Engineer: The target is the ribosomal subunit interface protein from Pseudomonadota, with the sequence: MKNLSILCKDFDLTDAIKLYATEKMSALDKYFPEAGAAASFNLRLGKVSNSHNSGKIFYAEVSIKTPEKNFGALVESEDIYAAIDQLKDDLAHNIAHYKDKEHTKNIRSARKFKEELHTVAE

The starting minibinder is: MSRKEELERINWKALRQQLKELGDFTEEQLEAFRKLMREGFDNPPPGKPEPGQYADELHQELLEKGKKIVEELKQ

Analyst: Every structure and binding outcome here is a computed prediction, with no measured affinity behind it.

Engineer: What does Asn11→His/Gln29→Glu do for the binder?

Analyst: The starting design has no reliable placement on the target, so the old contacts are unknown. Predicted affinity rises sharply, and this mutant becomes the current lead. His11, in helix 1, rests against target Ala16 and hydrogen-bonds to target Tyr81, while Glu29, in helix 2, makes no lasting contact. The histidine may anchor the helix, but neither edit is tested alone.

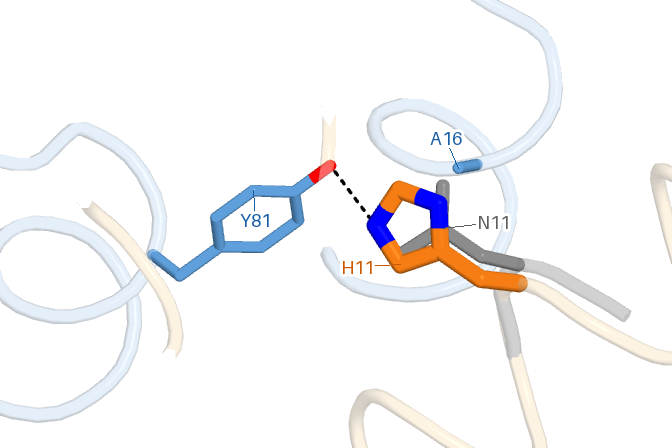
Asn11→His is shown with the old side chain gray, the new one orange, and target Ala16 and Tyr81 blue. Here and below, any dashes link polar atoms that lie close in one sampled model; the text counts only contacts that most of the models share.

Engineer: Binder Gln53, in helix 3, brushes target Glu78 and Asp79. What about Gln53→Arg?

Analyst: Predicted affinity is essentially unchanged, so the edit is not kept. Arg53 forms a salt bridge with Glu78 and lies against Asp79. The cost of taking those charges out of water may offset their attraction.

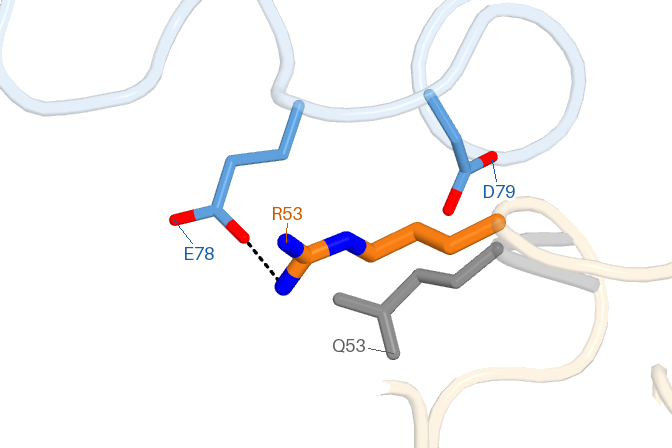
Gln53→Arg is shown beside target Glu78 and Asp79.

Engineer: And Ile10→Leu/His11→Trp? Binder Ile10 sits against target Ala16, Leu19, Tyr20 and Glu23, and His11 meets target Ala16 and Tyr81.

Analyst: This mutant is far less likely to bind, by the model, and has no dependable pose. Leucine branches differently and tryptophan is much bulkier than histidine, so either could spoil a close fit.

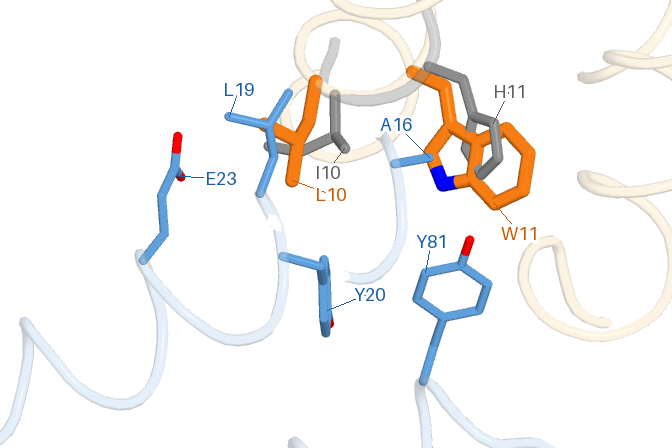
Ile10→Leu/His11→Trp is laid onto the current lead's pose, with target Ala16, Leu19, Tyr20, Glu23 and Tyr81.

Engineer: Binder Leu7 nestles against target Tyr20 and Tyr81. How does Leu7→Arg fare?

Analyst: The modelled interaction gets much weaker, leaving no clear binding arrangement. The two aromatic rings probably favor a compact, nonpolar partner over a long, charged one.

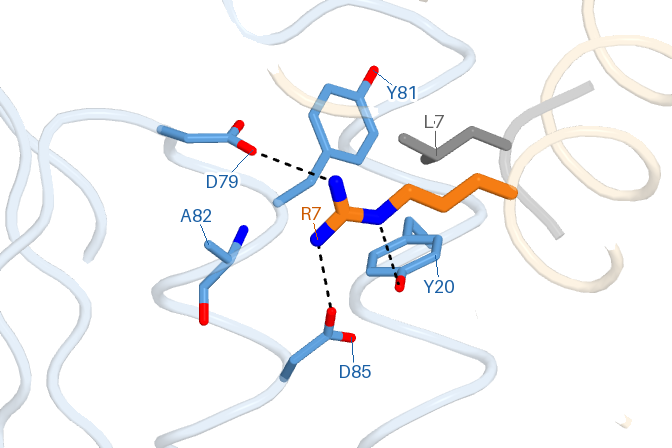
Leu7→Arg appears with target Tyr20, Asp79, Tyr81, Ala82 and Asp85.

Engineer: What about His59→Phe in helix 3, where the histidine only grazes target Ala16?

Analyst: Predicted affinity falls. Phe59 has no consistent target contact, although binder His11 gains packing against target Tyr81. These contacts don't explain the loss.

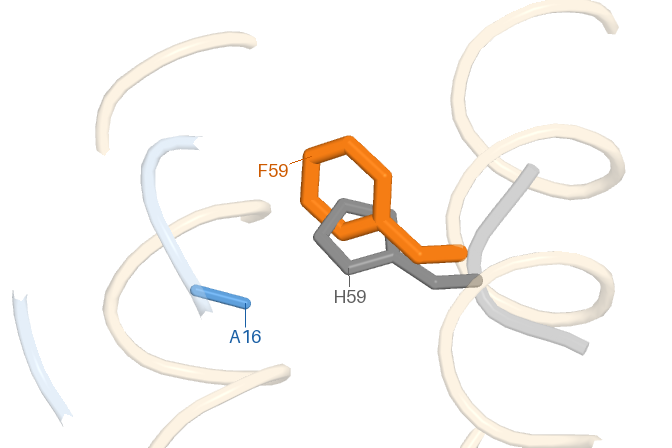
His59→Phe is shown with target Ala16.

Engineer: Binder Gly52, also in helix 3, lightly touches target Asp79 and Tyr81. What happens with Gly52→Pro?

Analyst: It is predicted to destabilize the complex severely, and the binder can no longer be placed with confidence. Proline adds bulk and restricts the backbone, so this spot may need glycine's small size or its flexibility.

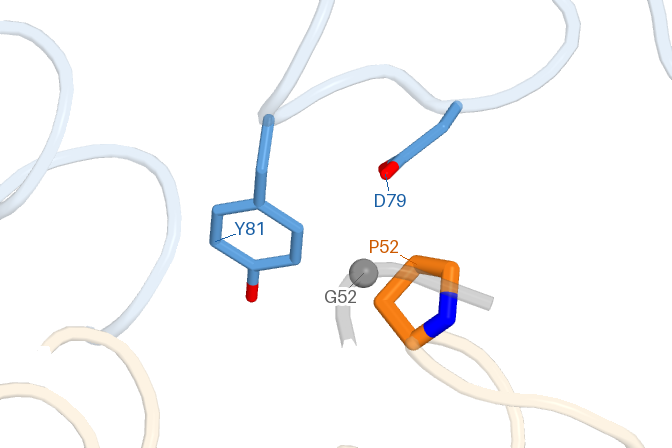
Gly52→Pro appears beside target Asp79 and Tyr81.

Engineer: How about Glu6→Asn/His59→Arg? Binder Glu6 forms a salt bridge with target Lys24 but lies near the target's like-charged Asp85. His59 skims target Ala16.

Analyst: Predicted affinity falls steeply, and no trustworthy pose emerges. Losing the salt bridge may outweigh any relief from repulsion, but replacing His59 was already unfavorable once, so either edit could be responsible.

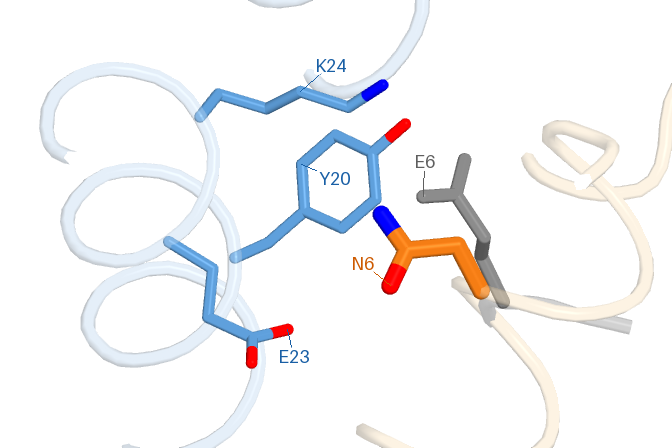
Glu6→Asn is shown with target Tyr20, Glu23 and Lys24.

Engineer: Leu7→Glu/Gly52→Ile changes the leucine against target Tyr20 and Tyr81 and the glycine beside target Asp79 and Tyr81. What follows?

Analyst: The pair is predicted to be very harmful, with no settled placement. A charge against the rings and bulk at position 52 are both plausible causes, in line with the earlier single edits.

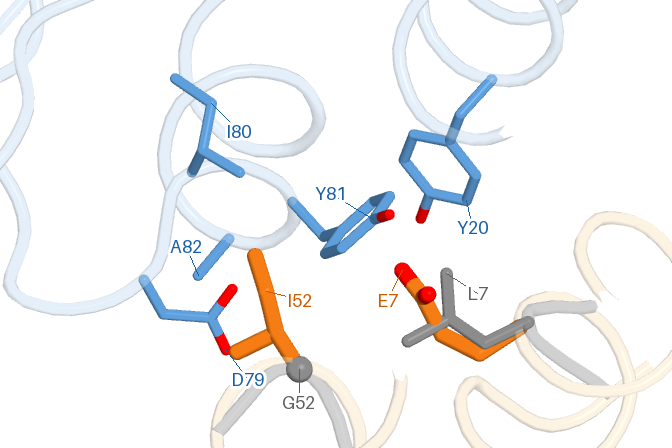
Leu7→Glu/Gly52→Ile is overlaid on the current lead's pose, near target Tyr20, Asp79 and Tyr81.

Engineer: And Arg3→Glu/Gly52→Ala? Binder Arg3 lies against target Ala82 and Asp85, forming a salt bridge with the latter, while Gly52 borders target Asp79 and Tyr81.

Analyst: By the model, binding becomes much less likely, and the pose is uncertain. Reversing the charge could turn attraction to Asp85 into repulsion, though the alanine may contribute too.

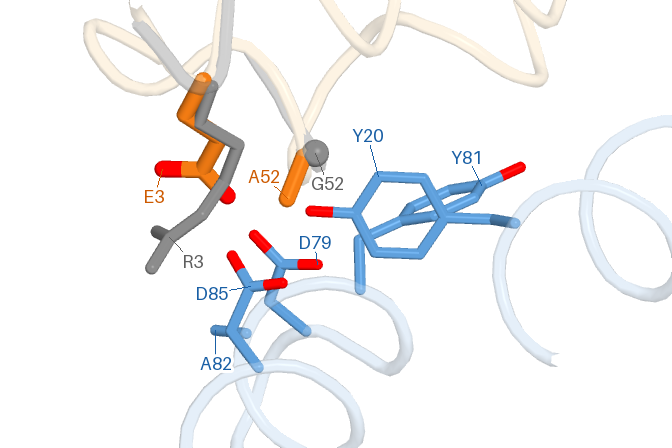
Arg3→Glu/Gly52→Ala is laid onto the current lead's pose, near target Asp79, Tyr81, Ala82 and Asp85.

Engineer: What about Gly52→Ala/Tyr54→Trp? It changes that same glycine and binder Tyr54, which has no regular target contact.

Analyst: The modelled interaction gets far weaker. Ala52 presses against target Asp79, and Trp54 finds no steady partner. Binder Arg3 trades its packing on target Asp85 for packing on Tyr81 and a salt bridge with Asp79, while binder Glu6 meets target Tyr20. Even a methyl group at position 52 may shift the interface, but the tryptophan's effect can't be separated out.

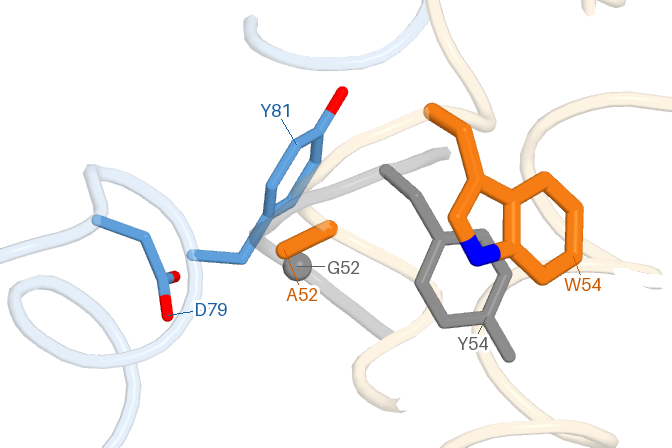
Gly52→Ala/Tyr54→Trp appears with target Asp79 and Tyr81.

Engineer: Glu6→Trp/Ile10→His replaces the partner of target Lys24 and the isoleucine against target Ala16, Leu19, Tyr20 and Glu23. How does it do?

Analyst: Predicted affinity falls a long way, and no contacts can be assigned reliably. Tryptophan cannot keep the salt bridge, and histidine brings polarity to a largely nonpolar patch. Either may matter.

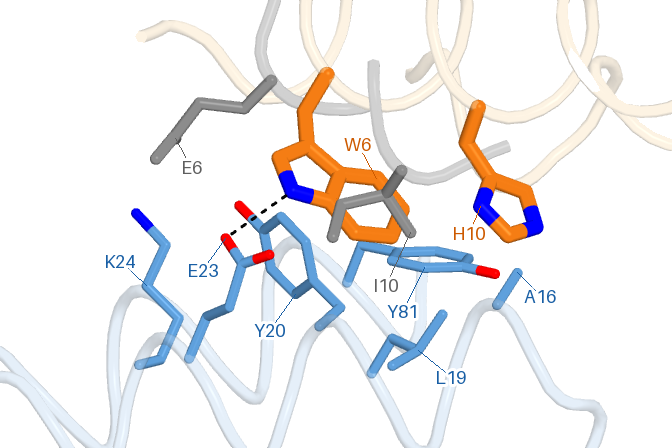
Glu6→Trp/Ile10→His is shown with target Ala16, Leu19, Tyr20, Glu23 and Lys24.

Engineer: Binder Ala14, in helix 1, just reaches target Asp15, Ala16 and Leu19. What does Ala14→Val do?

Analyst: The modelled interaction gets much stronger, so Val14 joins His11 and Glu29 in the current lead. It packs against target Asp15. Binder Glu6 gains contact with target Tyr20 and binder Asp56 gains a hydrogen bond to target Thr14, while binder Gln18 loses its hydrogen bond to Asp15. The larger side chain may fill a gap and seat both helices better.

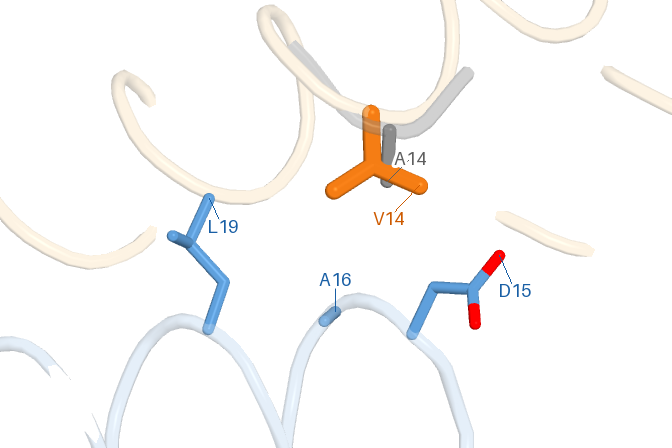
Ala14→Val appears beside target Asp15, Ala16 and Leu19.

Engineer: What about Arg3→Gly/Leu7→Val? The arginine meets target Ala82 and Asp85, and the leucine meets target Tyr20 and Tyr81.

Analyst: Against the current lead, the pair is predicted to be harmful. Val7 still contacts both tyrosines, but Gly3 only brushes Tyr20 and Asp85. Binder His11 and Glu50 gain packing on target Tyr81 and Asp79, respectively. The lost salt bridge is a likely cost, though the smaller valine may also fit less well.

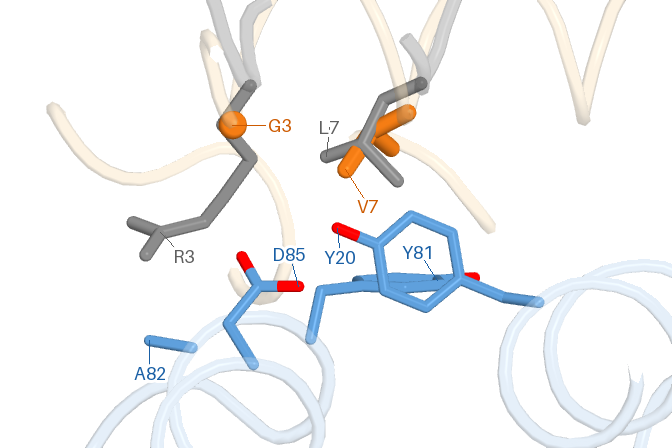
Arg3→Gly/Leu7→Val is shown with target Tyr20, Tyr81, Ala82 and Asp85.

Engineer: Binder Glu50 sits in a loop and grazes target Asp79. And Glu50→Arg?

Analyst: It is predicted to be harmless but no real help, so the current lead stays. Arg50 only skirts target Glu78 and Asp79, probably too loosely for its charge to matter.

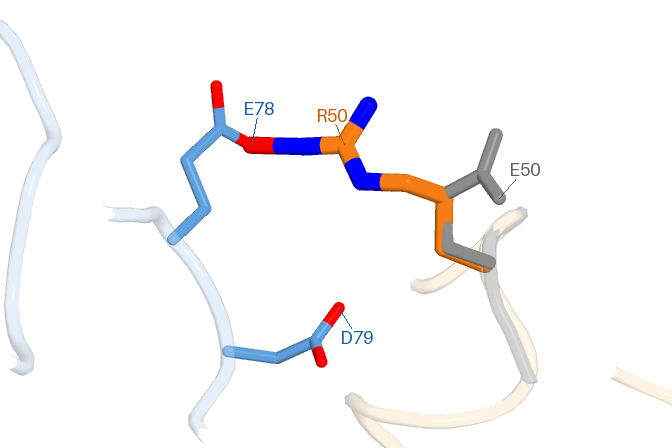
Glu50→Arg appears near target Glu78 and Asp79.

Engineer: How does Arg3→Gly/Asp56→Gln fare? Binder Arg3 pairs with target Asp85, while Asp56, in helix 3, hydrogen-bonds to target Thr14 and Tyr81 and rests against that tyrosine.

Analyst: It is predicted to destabilize the complex greatly. Gly3 has no lasting contact, and Gln56 lies against target Ile17 and Tyr81 without either hydrogen bond. Binder His11 gains packing on Tyr81. Losing polar links at both positions probably hurts, in unknown shares.

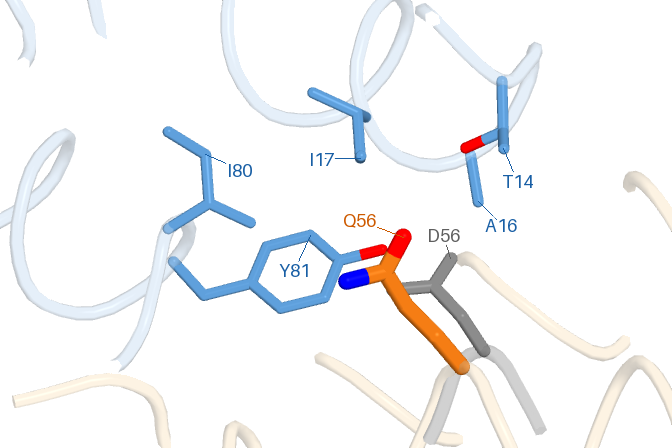
Asp56→Gln is shown with target Thr14, Ile17 and Tyr81.

Engineer: And Asp56→Met alone, at that partner of target Thr14 and Tyr81?

Analyst: Predicted affinity falls sharply. Met56 meets target Ile17, and binder His11 again packs against Tyr81, but both of the aspartate's hydrogen bonds are gone. This suggests that nonpolar contact cannot replace a short, well-placed acceptor.

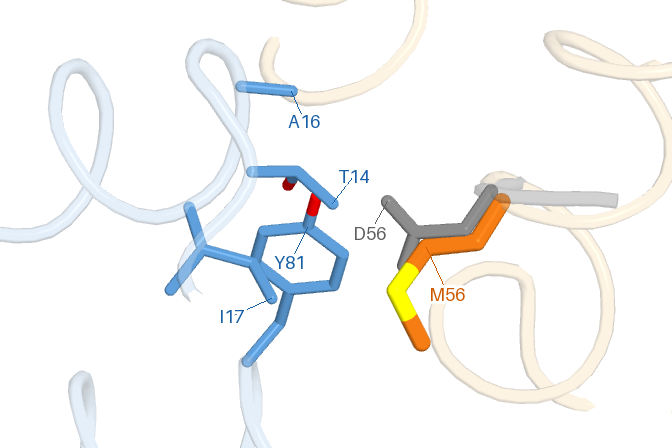
Asp56→Met appears with target Thr14, Ala16, Ile17 and Tyr81.

Engineer: Which design is best overall?

Analyst: Asn11→His/Ala14→Val/Gln29→Glu, which has a confidently predicted interface and is far more likely to bind than the start, by the model. Its sequence is: MSRKEELERIHWKVLRQQLKELGDFTEEELEAFRKLMREGFDNPPPGKPEPGQYADELHQELLEKGKKIVEELKQ

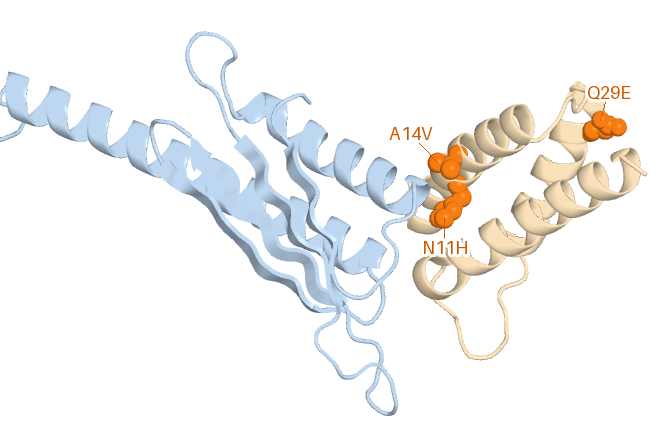
The whole complex shows the target pale blue, the binder pale orange, and the side chains from Asn11→His/Ala14→Val/Gln29→Glu as orange spheres.

Engineer: What does this target want from a binder?

Analyst: The predictions favor a compact, nonpolar face on binder helix 1: Leu7 against target Tyr20 and Tyr81, Ile10 against target Ala16, Leu19 and Tyr20, and Val14 against target Asp15. They also favor hydrogen bonds from binder His11 and Asp56 to target Tyr81, with Asp56 reaching target Thr14 too. Around these, binder Arg3, Glu6 and Arg9 form salt bridges with target Asp85, Lys24 and Glu23, respectively, though no mutant isolates their value.

The predictions argue against charge at binder position 7, longer neutral side chains at 56, and replacing Gly52 or His59, however slight their contacts. Arginine at binder position 50 or 53, beside the target's acidic Glu78 and Asp79, brings no predicted gain.